Binding a plant serine hydrolase domain

A tryptophan on one of the target's helices stands out at this site, where side chains from three binder strands gather around it. The target is a serine hydrolase domain-containing protein from Pentapetalae, possibly just one domain of it.

Target sequence: MENQLQNKPRILCLHGFRTRAEILKKLVGKWPETVLGNLDLVFLDAPFPAQGKSDVEGLFDPPYYEWFQSNQDFTEYINFEECLAYIEDYMLKHGPFHGLLGFSQGAILAAALPGMQAQGVALTKFQDLMRRPRKPCSNSSRRFGVSLQEE

Starting minibinder, 89 residues: MSQWEKVREELREASGGESEEYDLDEAILAVSTPPDEEGKYLLIIAQEDEDGGVRAHVFRLTREWAEKILEAIKELLMERELVRERRLN

Structures and outcomes alike are computational: a prediction, not an assay, settles every comparison.

That tryptophan is target Trp31, met by binder Ile28, Ala46 and Val54. The binder's first strand pairs with a target strand through backbone hydrogen bonds at Leu100 and Gly102, while its second helix lies against target Ala111 and Ala112. Each mutant carries one swap in the binder and is compared with the template, the best design so far.

Problem: Binder Asp36 sits in a loop with no lasting hold on the target. What does p.Asp36Glu do?

Solution: It is predicted to weaken binding, and the mutant cannot be placed reliably on the target. The charge is unchanged, and the contacts offer no explanation.

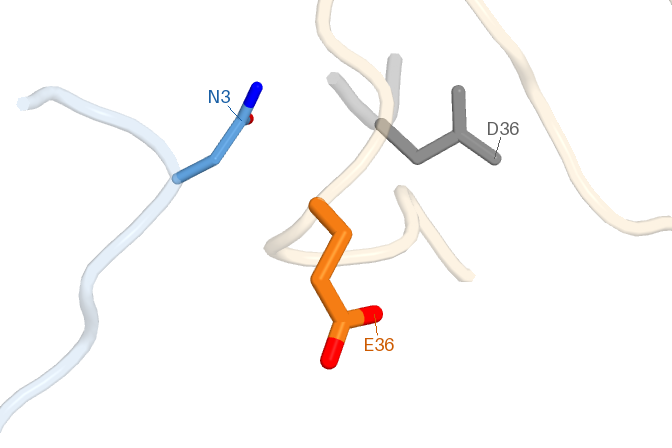
The p.Asp36Glu site near target Asn3, with the old side chain gray, the new one orange and target residues blue. Here and below, any dashes link polar atoms that lie close in one sampled model; a bond that most other predictions lack is treated as absent in the text.

Problem: Binder Thr33, in the loop after the first strand, forms a backbone hydrogen bond with target His98. How does p.Thr33Ile fare?

Solution: The predicted gain is large, and this mutant becomes the template. Ile33 keeps the backbone bond and nestles against target His98, Leu113, Gln117 and Phe144, while binder Tyr41 gains a hydrogen bond to target Gln117. Trading a hydroxyl for more hydrocarbon probably suits this largely nonpolar patch.

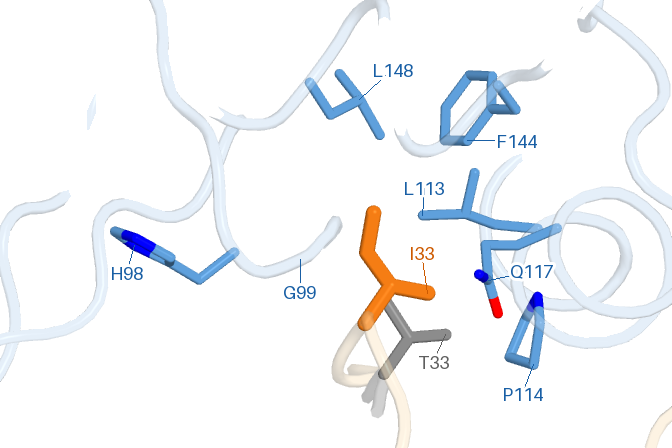
The p.Thr33Ile swap among target His98, Leu113, Gln117 and Phe144.

Problem: Binder Leu77, on the second helix, rests against the target's Tyr77 and Met130. What follows from p.Leu77Ile?

Solution: Predicted binding is about the same, so leucine stays. Ile77 touches target Tyr77, Phe80 and Phe126, apparently exchanging one set of hydrophobic contacts for a comparable one.

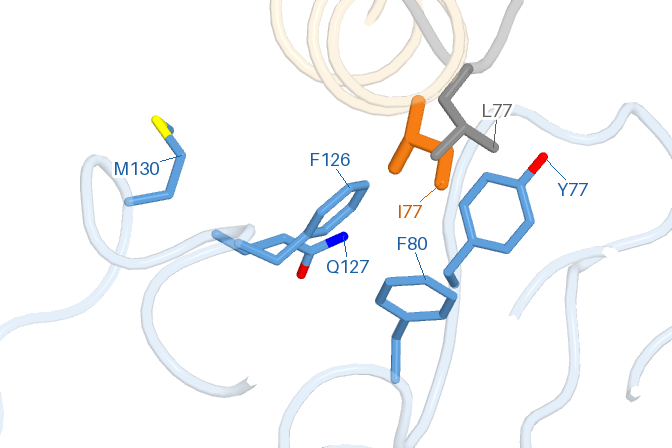
The p.Leu77Ile swap with target Tyr77, Phe80, Phe126 and Met130.

Problem: Binder Lys74, on the same helix, lies against target Phe126 and Met130. What happens when p.Lys74Glu reverses its charge?

Solution: The modelled interaction gets much weaker. Glu74 forms a salt bridge with target Arg132, but the binder shifts and its Val31 loses side-chain contact with target Leu100 and Ala110. Lysine's long hydrocarbon stem may suit the nonpolar neighbors better than a short acid does.

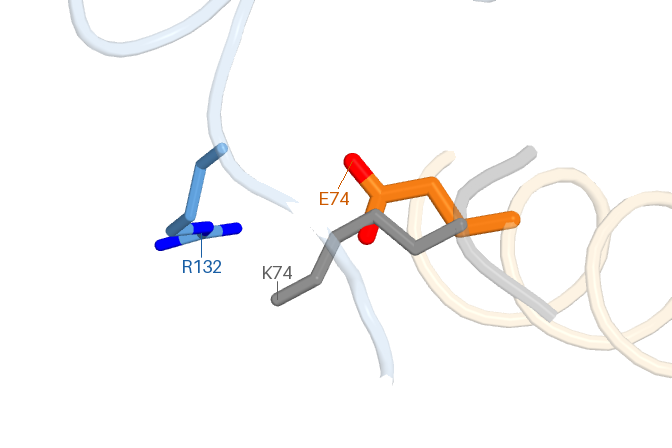
The p.Lys74Glu swap beside target Arg132.

Problem: Binder Glu71, also on the second helix, only grazes target Gln119. What is the effect of p.Glu71Leu?

Solution: The swap is predicted to diminish binding. Leu71 finds no regular partner, and contacts disappear between binder Val31 and target Leu113 and between binder Ile33 and target Gln117. This exposed position may favor a polar side chain.

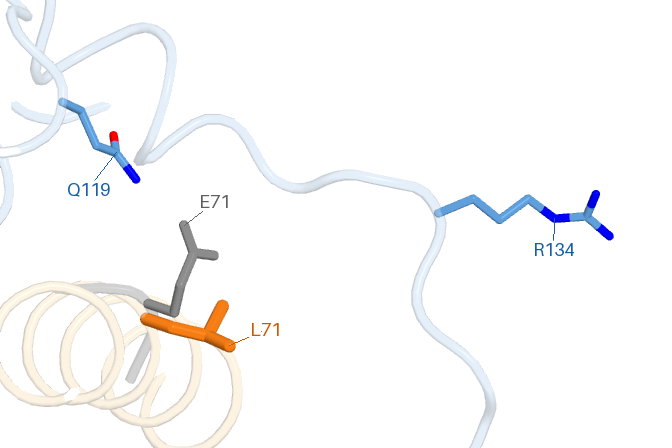
The p.Glu71Leu swap near target Gln119 and Arg134.

Problem: Binder Ala27, just before the first strand, brushes target Gly102, Phe103 and Ser104. What comes of p.Ala27Asp?

Solution: The predicted loss is large, and no dependable arrangement of the complex emerges. A larger, charged group may be hard to accommodate so close to the strand pairing.

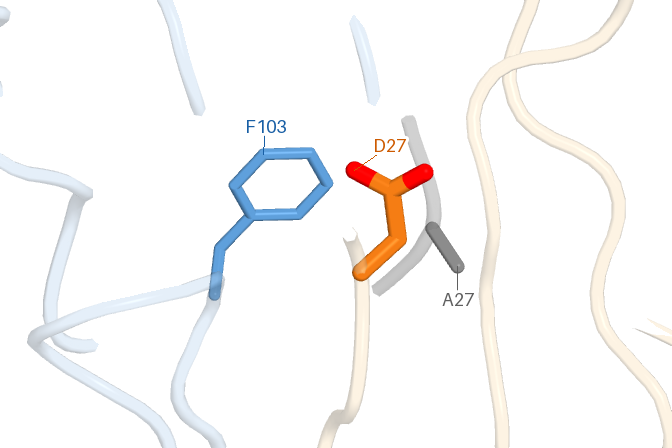
The p.Ala27Asp swap next to target Phe103.

Problem: Binder Ala66, on the second helix, touches target Pro114. How does the complex respond to p.Ala66Leu?

Solution: The swap is predicted to stabilize the complex and joins the template. Leu66 itself makes no consistent target contact. The binder shifts, bringing its Ile33 against target Phe97 and Gly99 and its Pro34 against target His98, while its Leu29 and Val31 leave target Ala110. The benefit seems indirect, perhaps arising from this reseating.

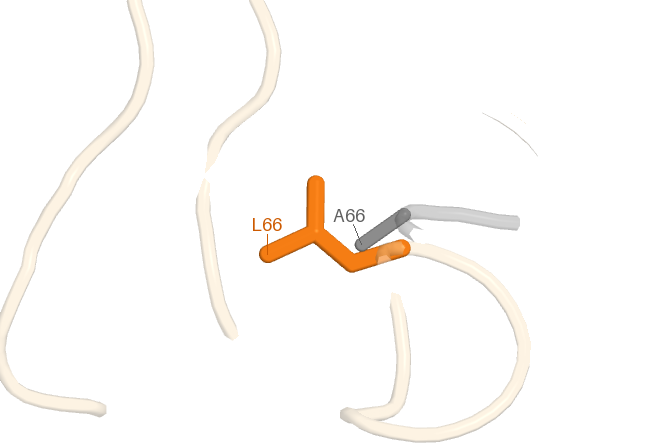
The binder around the p.Ala66Leu swap.

Problem: Binder Pro34, in the loop, now leans on target His98. What does p.Pro34Thr change?

Solution: The modelled interaction gets stronger, and the swap is carried forward. Thr34 only skims His98, but binder Ile33 gains contact with target Pro114. Removing proline's rigid ring may let its neighbor settle more fully.

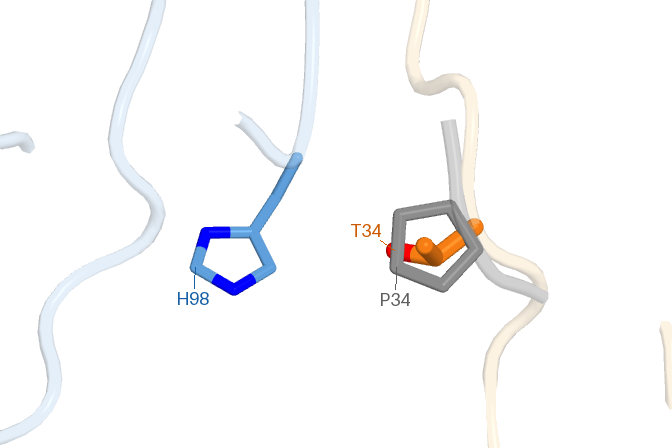
The p.Pro34Thr swap beside target His98.

Problem: Binder Ile44, on the second strand, has no persistent target partner. Where does p.Ile44Met lead?

Solution: Predicted binding hardly moves, and the template stands. The binder shifts, with Met44 reaching target Trp31 and binder Ile28 meeting target Phe103. Other binder residues already cover the tryptophan, so another may add little.

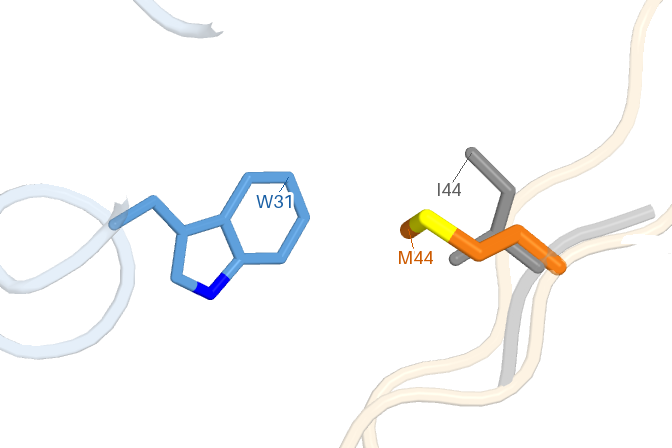
The p.Ile44Met swap near target Trp31.

Problem: Binder Arg8, on the first helix, makes no regular target contact. How does p.Arg8Leu turn out?

Solution: There is no clear predicted change, so arginine remains. Leu8 also lacks a partner. The binder shifts and its Trp4 meets target Pro9 and Ile11, but these contacts appear to count for little.

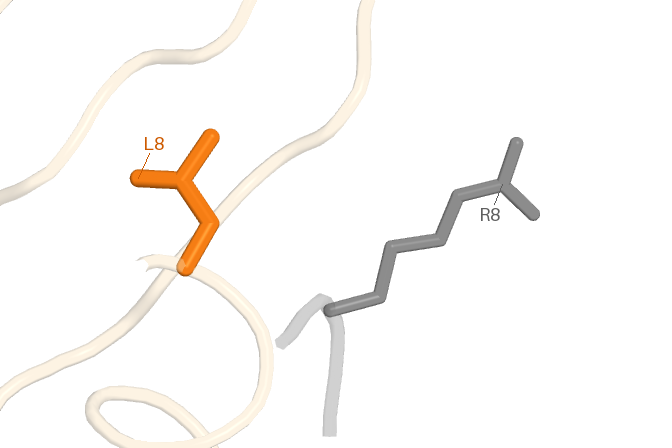
The binder around the p.Arg8Leu swap.

Problem: In the current template, binder Leu77 sits against target Ala107 and Ile108. What does p.Leu77Met bring?

Solution: The modelled interaction is essentially unchanged, and the swap is left out. Met77 touches the same target residues. Together with the isoleucine mutant, this suggests that the position accepts hydrophobic side chains of similar size and differing shape.

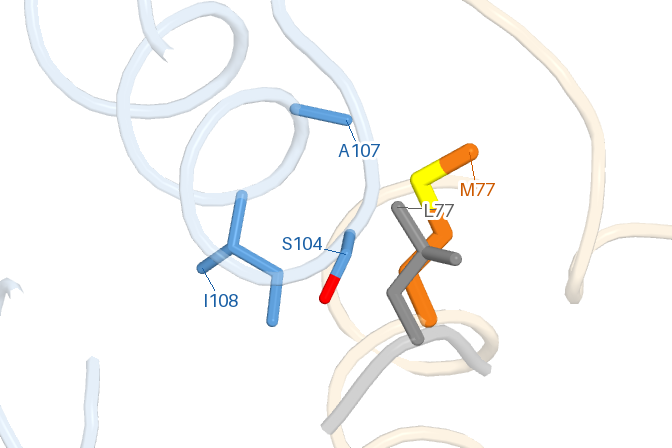
The p.Leu77Met swap with target Ser104, Ala107 and Ile108.

Problem: Binder Ile33 now contacts target Phe97, His98, Gly99, Leu100 and Pro114, and keeps its backbone bond to His98. What happens with p.Ile33Ser?

Solution: It is predicted to destabilize the complex severely. Ser33 retains that bond and adds hydrogen bonds to the backbone of target His98 and Gly99, but the nonpolar contacts vanish and the binder shifts. With both serine and threonine faring far worse than isoleucine, hydrophobic bulk is probably what matters here.

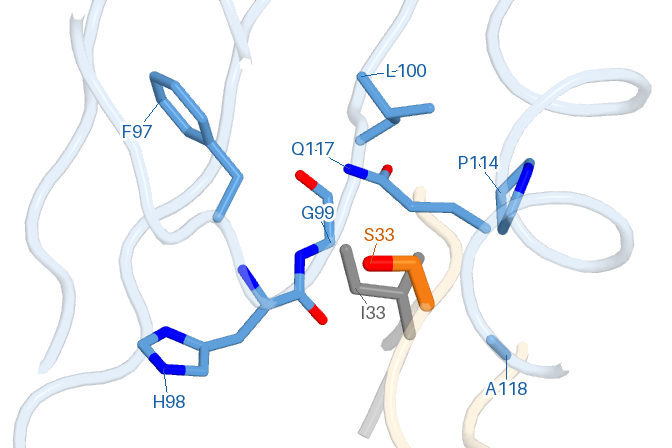
The p.Ile33Ser swap among target Phe97, His98, Gly99, Leu100 and Pro114.

Problem: Binder Leu88, at the end of the second helix, fits against target Phe17, Lys53, Ser54 and Asp55, and its backbone bonds to target Arg18 and Lys53. What is the result of p.Leu88Ile?

Solution: The result is a predicted loss. Ile88 keeps only the Phe17 contact, and binder Arg84 loses touch with that ring. Branching closer to the backbone probably fits this niche poorly.

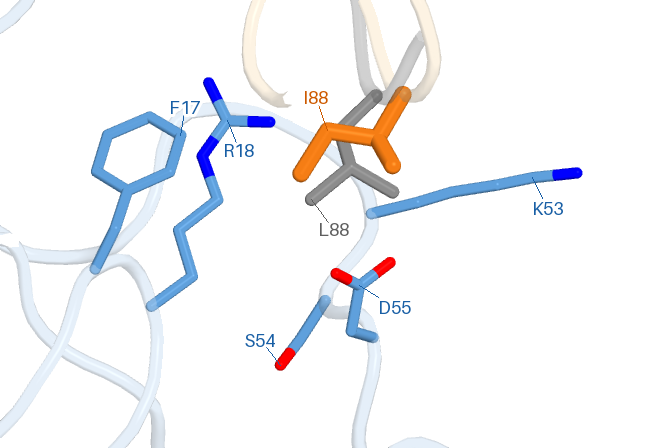
The p.Leu88Ile swap with target Phe17, Arg18, Lys53, Ser54 and Asp55.

Problem: Binder Arg63, early in the second helix, lightly touches target Ala118 and Gln119. What does p.Arg63Gly do?

Solution: Predicted binding stays about level, and the template is kept. The binder shifts and Gly63 has no lasting target contact, suggesting that the arginine contributes little.

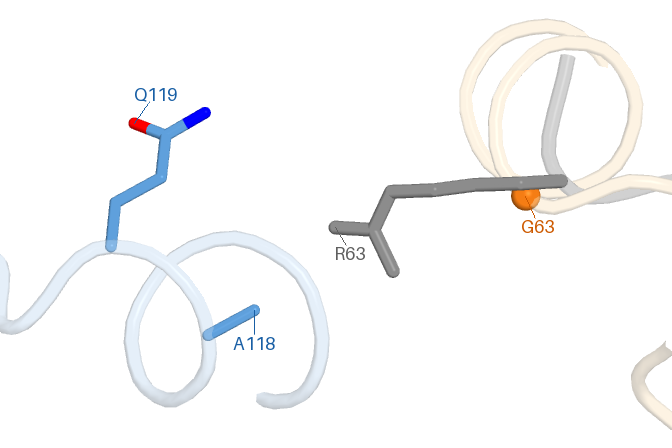
The p.Arg63Gly swap near target Ala118 and Gln119.

Problem: Binder Arg80, within the second helix, has only glancing contact with target Arg143. How does p.Arg80Leu compare?

Solution: Neither a gain nor a loss is predicted, so arginine stays. Leu80 finds no regular partner, though binder Ile28 picks up target Phe103. Both side chains suit a helix, which may be all this position asks.

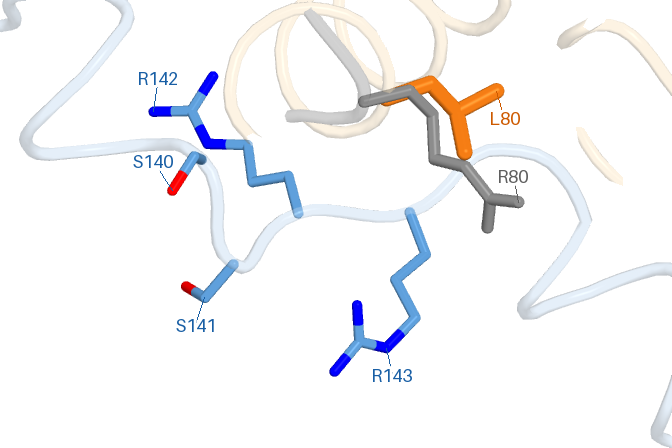
The p.Arg80Leu swap near target Arg142 and Arg143.

Problem: Binder Phe59, on the third strand, just reaches target Leu148. What follows from p.Phe59Leu?

Solution: The modelled interaction stays much the same, and the swap is not kept. Leu59 has no consistent target contact, so the ring's faint touch seems dispensable.

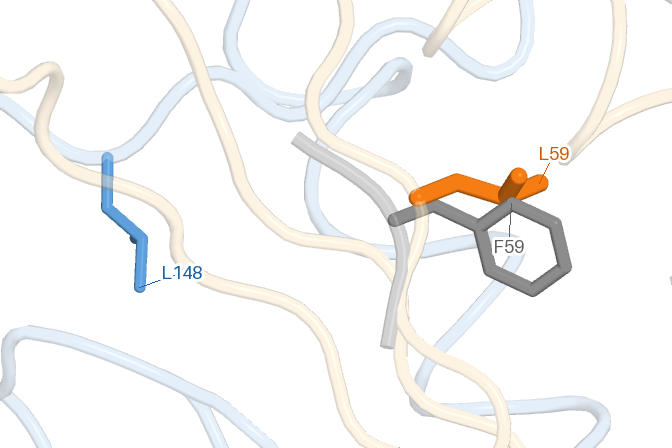
The p.Phe59Leu swap near target Leu148.

Problem: Binder Leu88 occupies the niche between target Phe17 and the Lys53 to Asp55 loop. What comes of p.Leu88Tyr?

Solution: It is predicted to weaken binding. Tyr88 touches target Lys53 and hydrogen-bonds to target Asp55, but gives up Phe17 and the backbone bonds. The binder shifts, and its Asn89 loses a hydrogen bond to target Arg18. As with isoleucine, the likely cause is a shape that fits less well than leucine's.

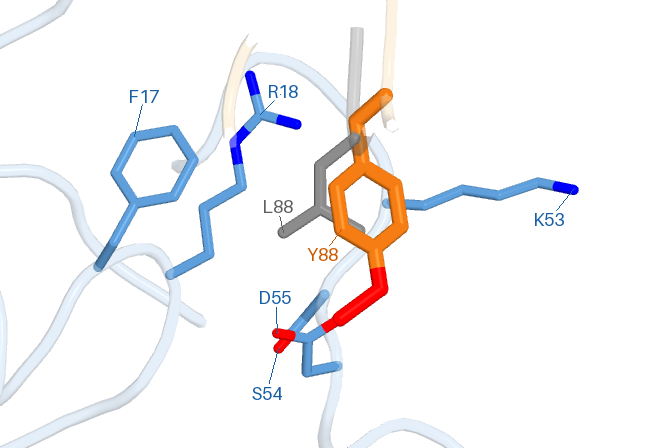
The p.Leu88Tyr swap with target Phe17, Arg18, Lys53, Ser54 and Asp55.

Problem: Binder Arg80 lies at the fringe of target Arg143. What is the effect of p.Arg80Pro?

Solution: The swap is predicted to diminish binding greatly. Pro80 has no steady partner, the binder shifts, and its Glu81 loses hold of target Ser104 and Ile108. Since leucine is tolerated here, the probable cause is proline distorting the helix, as it cannot donate a backbone hydrogen bond.

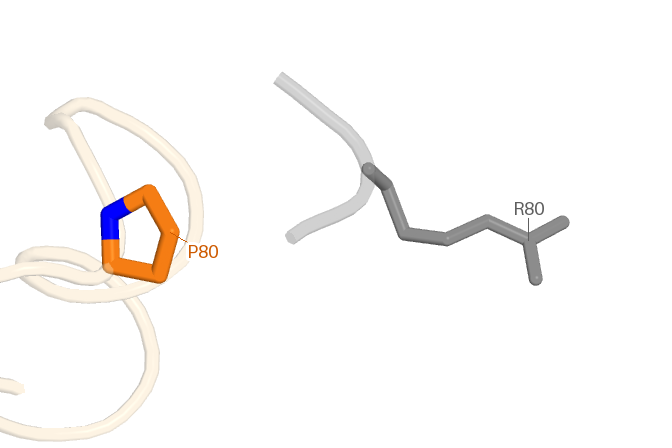
The binder around the p.Arg80Pro swap.

The best design overall is p.Thr33Ile/p.Pro34Thr/p.Ala66Leu. It is predicted to bind far more strongly than the starting design, with a confidently modelled interface.

Final sequence: MSQWEKVREELREASGGESEEYDLDEAILAVSITPDEEGKYLLIIAQEDEDGGVRAHVFRLTREWLEKILEAIKELLMERELVRERRLN

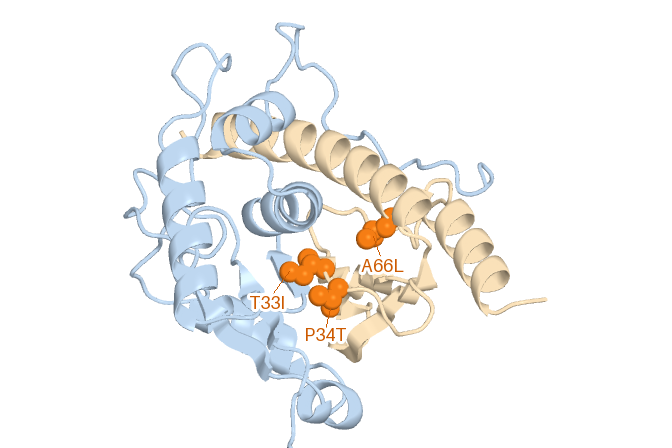
The whole final complex, with the target pale blue, the binder pale orange and the side chains of p.Thr33Ile/p.Pro34Thr/p.Ala66Leu as orange spheres.

What does this target want from a binder? The predictions favor a strand, binder residues 28 to 31, paired with target Leu100 to Gly102, and nonpolar side chains around target Trp31. They favor hydrophobic isoleucine at binder position 33, against target Phe97 to Leu100 and Pro114. Threonine at 34 and leucine at 66 appear to help indirectly.

Along the binder's second helix, they favor lysine at 74 beside target Met130, a medium-sized hydrophobic residue at 77 over target Ala107 and Ile108, and leucine at 88 next to target Phe17. In the final model, binder Glu81 also hydrogen-bonds to target Ser104, and binder Arg84 and Arg87 form salt bridges with target Asp55.

The predictions disfavor small polar residues at binder position 33, aspartate at 27, glutamate at 36 or 74, leucine at 71, isoleucine or tyrosine at 88, and proline at 80. In these models, a new hydrogen bond or salt bridge does not make up for a lost nonpolar fit.